Biochemist: The target is a PepSY domain-containing protein from Verrucomicrobiota: MKTSLLFSLLLASASLSHANPEIATIISQEYGVATSVGILLLQSPPTAVDPVQWAVYARDPFRPGELVRVALSAGPSGWAPQPAGGGKLLTRVPASELDFSRIKFRSSDALKVAQQSAMLAKVNFVTASYQLAANATTGAPEWGLSLDGPEGNEIGFIVISAETGAVVHQQWGSELAGNAPASPSPPRSKGEKAADDVKRAARNAWEWTGDTGLEVGDFFKRLFKGGK

The starting binder is a nanobody: EVQLVESGGGTVQPGGSLRLSCEVSGTTFSSYNYGWDRQAPGKQRELVATILTDGRAFYADSVKGRFAISRDKDKNTVYLEMNNLKPEDTAVYYCDVFEYRPGQPPKKISWGQGTQVTVSS

Predicted structure:
């Protein structure tokens, strides 16, 4: 019976439909290999679900030290790339390009990990803002999620390996800067202050914020208004 | 429809020189950016040189100081002057045409079939 070959082809097609590896393929097809291998960062606006919009930042292959930016939106026919205004867009540039072949855990998997971690931390978030960038030391792809509560304030930040699905870093509630309680806090011990400083430094080293969540939101708003 | 036809490839000895030509048709020549890529056997295609609409040129580090890209709008032709050729310059060379605006990724419109350059003793 020769029907087993058709089943094998169908299985191979299904494995190729992973959303986040598709981004490198789409960029390579539309803008060439030099641009796709230069991808440094993906960012999403705040969303309650798996992102349907991405800002893709890549090295400009013709202007050293400068970036290019592409908007991707999910549409009826799949992902639709749109070139977007650029120039210098980030206060810091990730040191390494993303290796999409190392991505085993997609944005939807990162969301599941964030939901499980929030449950253990006893906090509820309603939206997440996603970033994907290479770890500066290892080159490994990592998801950074900023998690917002019902009031629109950040209540958590989590870094998840896109290669392994492991939680690399997390901060919840009062561990986030700027949310001091109204009453005086007890003085922190040297050990507690040092631990808080290490967590803050790790987030700051990871965070790629020249185009922050506010600027990313404005970027997507301009794209939708520009279409009409 | 934009067409690009490369010529001027050949076999030369190390230290020799070649000039590649890329004749462009089917478009307004001065409105676009042009470049040369190359692909050696078993290797990925790589950028060699680029010339932008404003006349600025960019080169791969491996060819800086040895290669020069230029264009002649009267002949609708892009040139690559290759000097002090080395065996590692052996490849198929492709001319391409692309759109580019600062802050946007370059968008390739078309490329040629390529011309072979062989540098051998």

How does it sit?

Structural biologist: The prediction cannot place it reliably on the target. Every structure and binding outcome here is computed, with nothing measured in an assay. Residues are numbered sequentially along each chain.

Biochemist: The first candidate is Tyr100→Phe/Gln104→Tyr, in the binder's CDR3, where neither residue has a definable partner. Does it strengthen, weaken or preserve binding?

Structural biologist: Weakens, by this estimate. The binder remains unplaced, so contacts cannot say why.

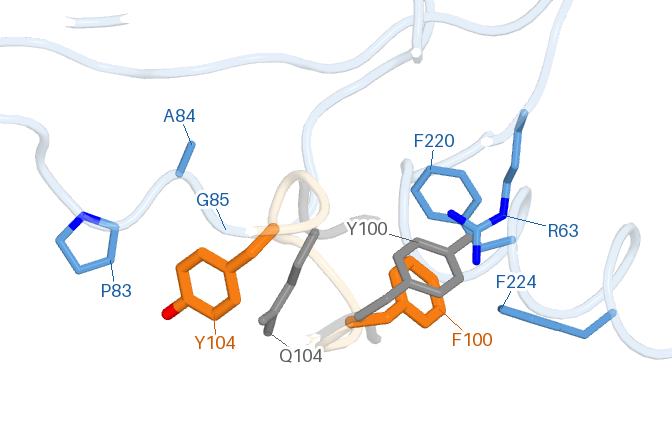
Tyr100→Phe/Gln104→Tyr near target Arg63, Ala84 and Phe220, with old side chains gray, new ones orange and target residues blue. Each close-up shows one of several predicted models, with close polar atoms joined by dashes; the text follows the consensus of the predictions, so the two can differ.

Biochemist: Assume Pro105→Asn/Pro106→Val, also in CDR3 and without known partners. Is binding predicted to drop?

Structural biologist: Yes, predicted to drop, again with no dependable pose. Losing two prolines might loosen the loop.

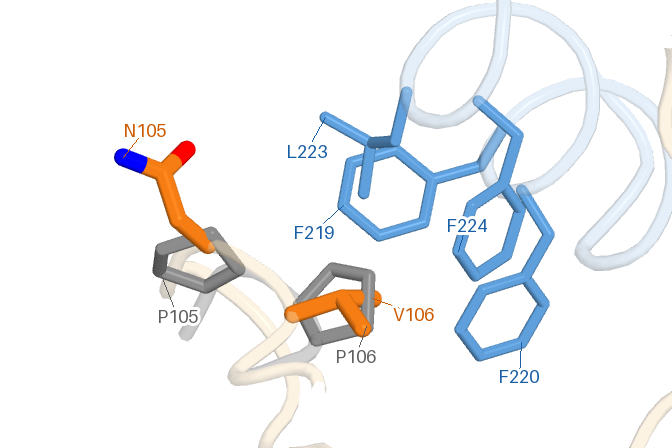
Pro105→Asn/Pro106→Val near target Phe219, Phe220 and Phe224.

Biochemist: Suppose Phe58→Tyr/Tyr100→Thr, changing CDR2 and CDR3 residues with no established contacts. Would the binder become poorer?

Structural biologist: Yes, it is predicted to be poorer. Its position stays uncertain, and neither edit can be singled out.

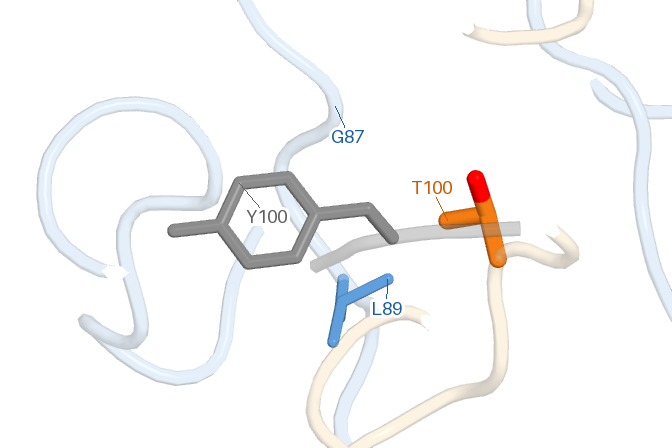
Tyr100→Thr near target Gly87 and Leu89.

Biochemist: Will Phe58→Glu alone, putting a charge in place of that ring, let it engage more strongly?

Structural biologist: No, less strongly, in the prediction. There is still no trustworthy interface to explain it.

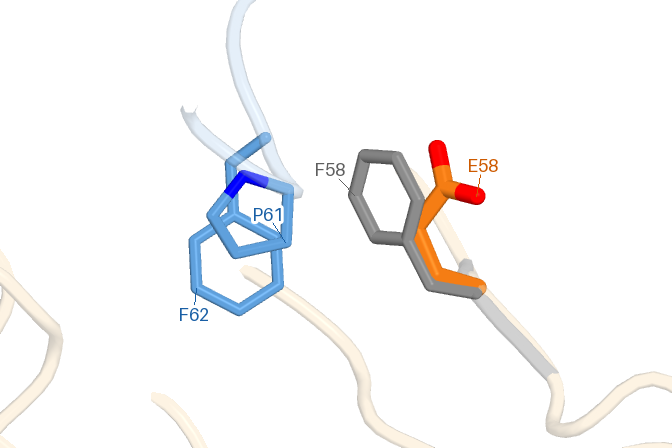
Phe58→Glu near target Pro61 and Phe62.

Biochemist: Thr50→Ile/Phe58→Asn changes two CDR2 residues with no assigned partners. Does it gain or lose affinity?

Structural biologist: It gains predicted affinity and becomes the working design. A pose emerges, with Ile50 and Asn58 both against Phe62 in a target loop. Isoleucine plausibly offers that ring a better nonpolar surface, though the edits came together and either could be responsible.

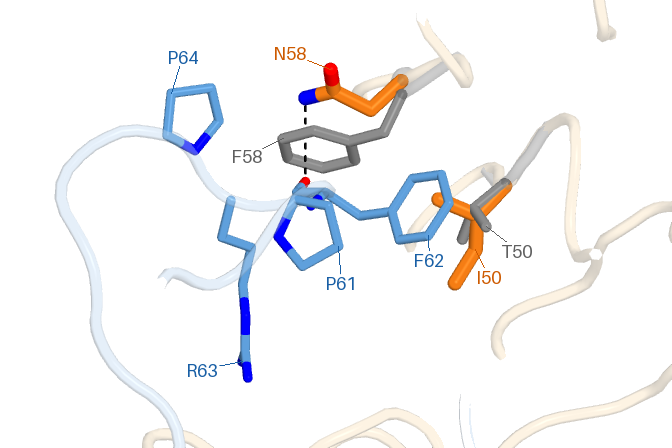
Thr50→Ile/Phe58→Asn beside target Pro61, Phe62 and Arg63.

Biochemist: Next is Asn33→Asp in CDR1, where the asparagine makes no consistent target contact. Tighter, looser or the same?

Structural biologist: Much tighter, as modelled, so Asp33 joins the working design. It forms a salt bridge with target Arg63, and the pose shifts. Binder Phe98 now meets target Phe62, Pro106 meets Pro61, and Lys107 pairs with Glu30. Binder Tyr100 leaves target Asp60, and Asn58 stops resting against Phe62, though it hydrogen-bonds to that residue's backbone. Aspartate adds charge with almost no change in size, so the ion pair probably anchors the new arrangement.

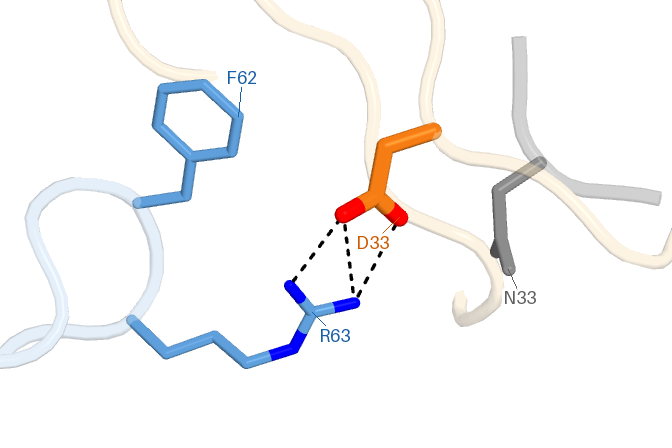
Asn33→Asp beside target Phe62 and Arg63.

Biochemist: The binder's Ile50 lies against target Phe62. What is your estimate for Ile50→Trp?

Structural biologist: It weakens predicted binding. Trp50 still touches Phe62 and hydrogen-bonds to its backbone, while binder Tyr100 gains contacts with Asp60 and Phe62. But the Asp33 salt bridge, the Asn58 hydrogen bond and binder Leu52's contact with Arg63 all disappear. The bulky ring seems to displace more useful interactions than it adds.

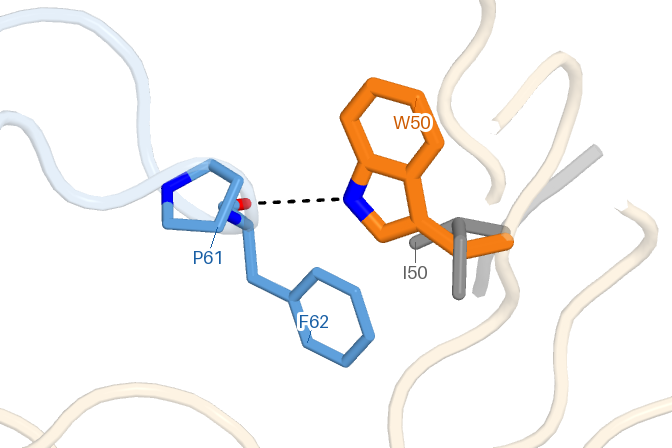
Ile50→Trp beside target Pro61 and Phe62.

Biochemist: Assume Ile50→Thr/Leu52→Ile in CDR2. Both residues touch target Phe62, and Leu52 also touches Arg63. Does predicted binding drop?

Structural biologist: Yes, it drops. The replacements keep those partners, but the pose moves: Asn58's hydrogen bond switches to the backbone of target Pro61, and binder Pro106 slips from Pro61 to Asp60. A more polar residue at 50 or different branching at 52 could spoil the fit.

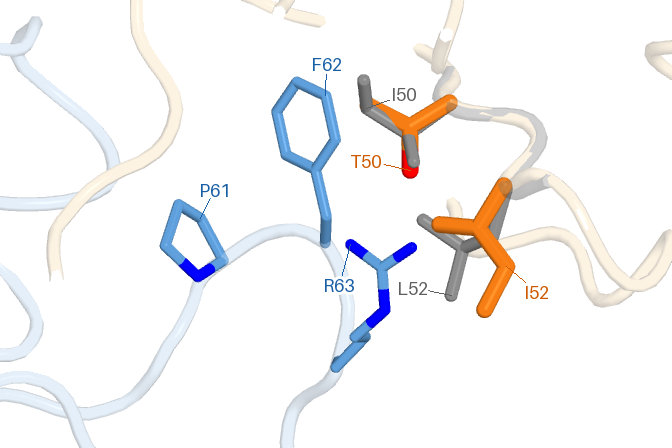
Ile50→Thr/Leu52→Ile beside target Pro61, Phe62 and Arg63.

Biochemist: Phe98 in CDR3 also leans on target Phe62. Would Phe98→Pro make a poorer binder?

Structural biologist: Yes, a far poorer one by prediction, and it can no longer be placed reliably. Proline removes the aromatic contact and a backbone hydrogen-bond donor, so both packing and loop shape may suffer.

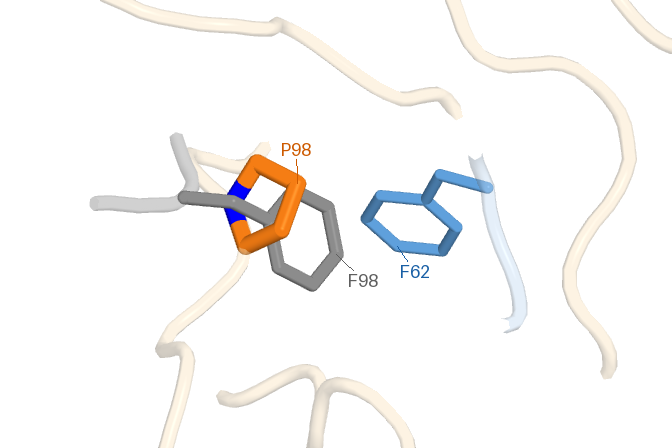
Phe98→Pro beside target Phe62.

Biochemist: In CDR3, Pro102 grazes target Gly85 and Gly86, while Pro106 sits against Pro61 and Phe62. Will Pro102→Leu/Pro106→Leu engage more strongly?

Structural biologist: No, far less strongly, as computed. In a shifted pose, Leu102 reaches target Leu89 and Leu214 and makes backbone hydrogen bonds with Gly217 and Asp218. Binder Arg101 and Gln104 also touch Gly217. Leu106 keeps Phe62, but Leu52 and Phe98 lose it, and the Lys107 salt bridge breaks. One or both prolines probably hold the loop in shape, and the new contacts do not seem to compensate.

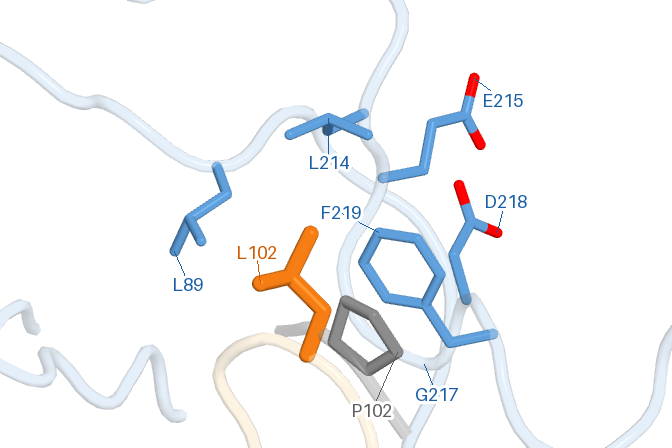
Pro102→Leu near target Leu89, Leu214, Gly217 and Asp218.

Biochemist: Gly103 in CDR3 makes a backbone-to-backbone hydrogen bond with Arg69, in a target strand. Does Gly103→Gln gain or lose affinity?

Structural biologist: It loses a great deal of predicted affinity, and the pose becomes uncertain. That close approach may leave no room for a side chain, or need backbone angles that suit glycine.

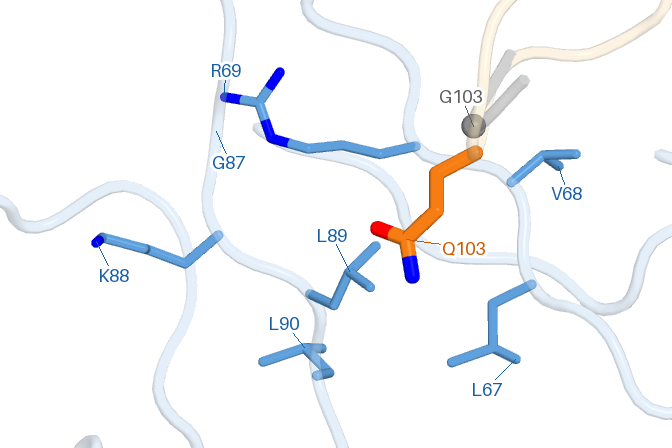
Gly103→Gln near target Leu67, Val68 and Arg69.

Biochemist: Take Tyr100→Phe/Gln104→Tyr again, now in the working design. Tyr100 rests on target Arg63, and Gln104 hydrogen-bonds to the backbone of Ala84. Your verdict?

Structural biologist: About the same predicted binding, so the working design stays. Phe100 keeps Arg63. Tyr104 hydrogen-bonds to the backbone of target Pro83 and Gly85 and lies over Gly85 and Gly86, while binder Thr53 gains a hydrogen bond to Arg63. The extra contacts bring no clear benefit. This pair lowered predicted binding in the starting design, so context matters.

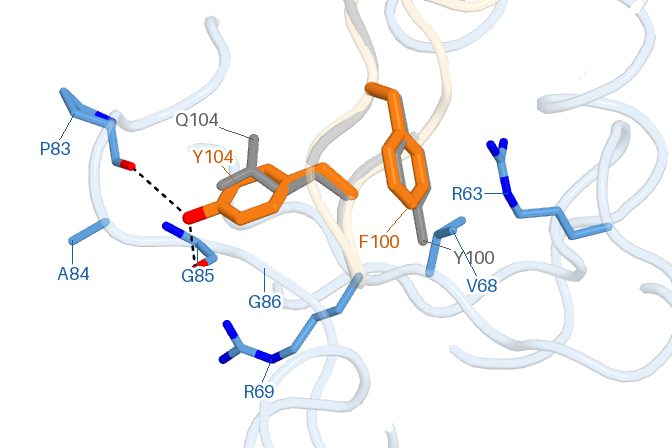
Tyr100→Phe/Gln104→Tyr beside target Arg63, Pro83, Ala84 and Gly85.

Biochemist: What about Phe98→Trp/Tyr100→Phe, changing the binder's rings against target Phe62 and Arg63 respectively?

Structural biologist: It roughly preserves binding, by this estimate, and is not carried forward. Each new ring keeps the same partner. Position 98 apparently has room for a larger aromatic, and the hydroxyl at 100 looks dispensable.

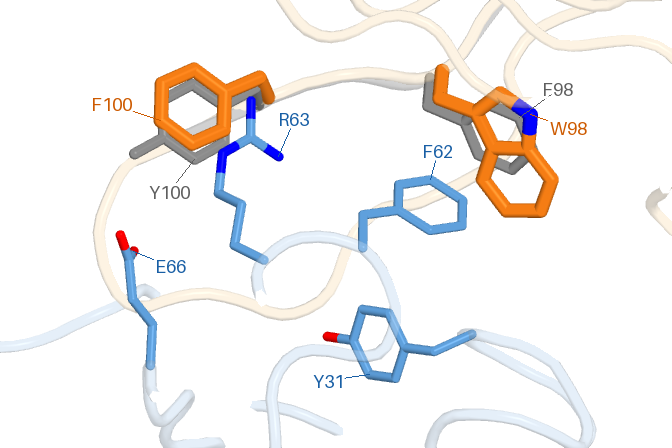
Phe98→Trp/Tyr100→Phe near target Tyr31, Phe62 and Arg63.

Biochemist: Assume Tyr100→Glu, putting an acid where the ring meets target Arg63. Is binding predicted to drop?

Structural biologist: Yes, sharply, and no reliable pose remains. Arg63 already pairs with Asp33, and target Glu66 is nearby, so another acid may be unwelcome. Losing the ring's flat surface could matter as well.

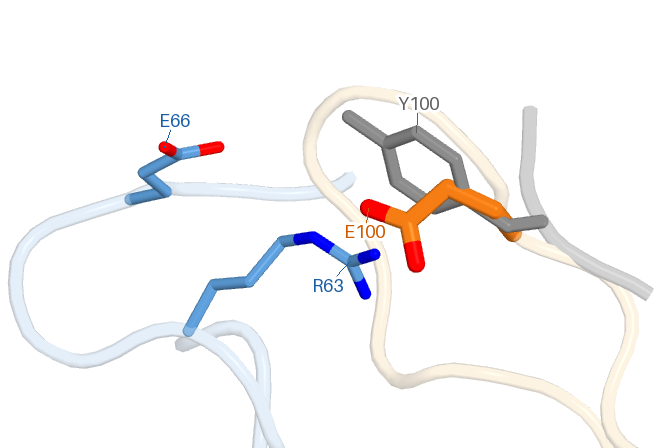
Tyr100→Glu near target Arg63 and Glu66.

Biochemist: Which design comes out best overall?

Structural biologist: The one carrying Asn33→Asp/Thr50→Ile/Phe58→Asn: EVQLVESGGGTVQPGGSLRLSCEVSGTTFSSYDYGWDRQAPGKQRELVAIILTDGRANYADSVKGRFAISRDKDKNTVYLEMNNLKPEDTAVYYCDVFEYRPGQPPKKISWGQGTQVTVSS

It is predicted to bind far better than the start, though confidence in its interface is only moderate.

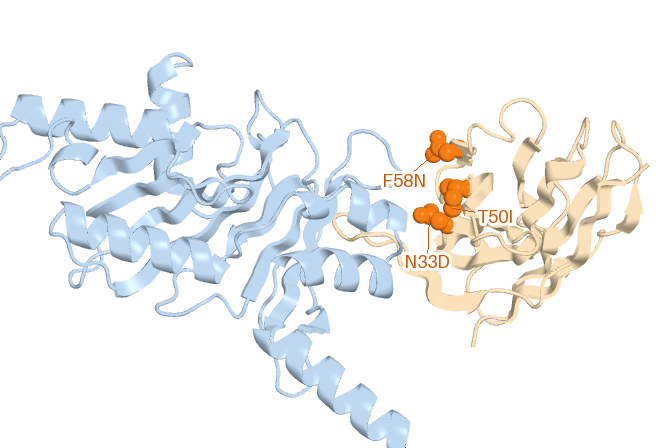
The final complex, target pale blue and binder pale orange, with side chains that differ from the start as orange spheres.

Biochemist: So what does this target want from a binder?

Structural biologist: The predictions favor gripping its Phe62 and Arg63 together. Phe62 takes nonpolar neighbors: the binder's framework Leu47, Ile50, Leu52, Pro106 and an aromatic at 98, with Asn58 bonding to its backbone. Arg63 suits an aspartate at 33 and a ring at 100, although binder Arg56 leaves a like charge close by.

They also favor keeping CDR3's shape, with Gly103 against the target's Arg69 backbone, Pro105 against Tyr31, Thr35, Val68 and Val70, and Lys107 paired with Glu30. Position 104 looks more tolerant. They disfavor tryptophan at 50, proline at 98, glutamine at 103, glutamate at 100 and replacing the loop's prolines in pairs. New contacts are a poor trade when they cost the hold on Phe62 and Arg63.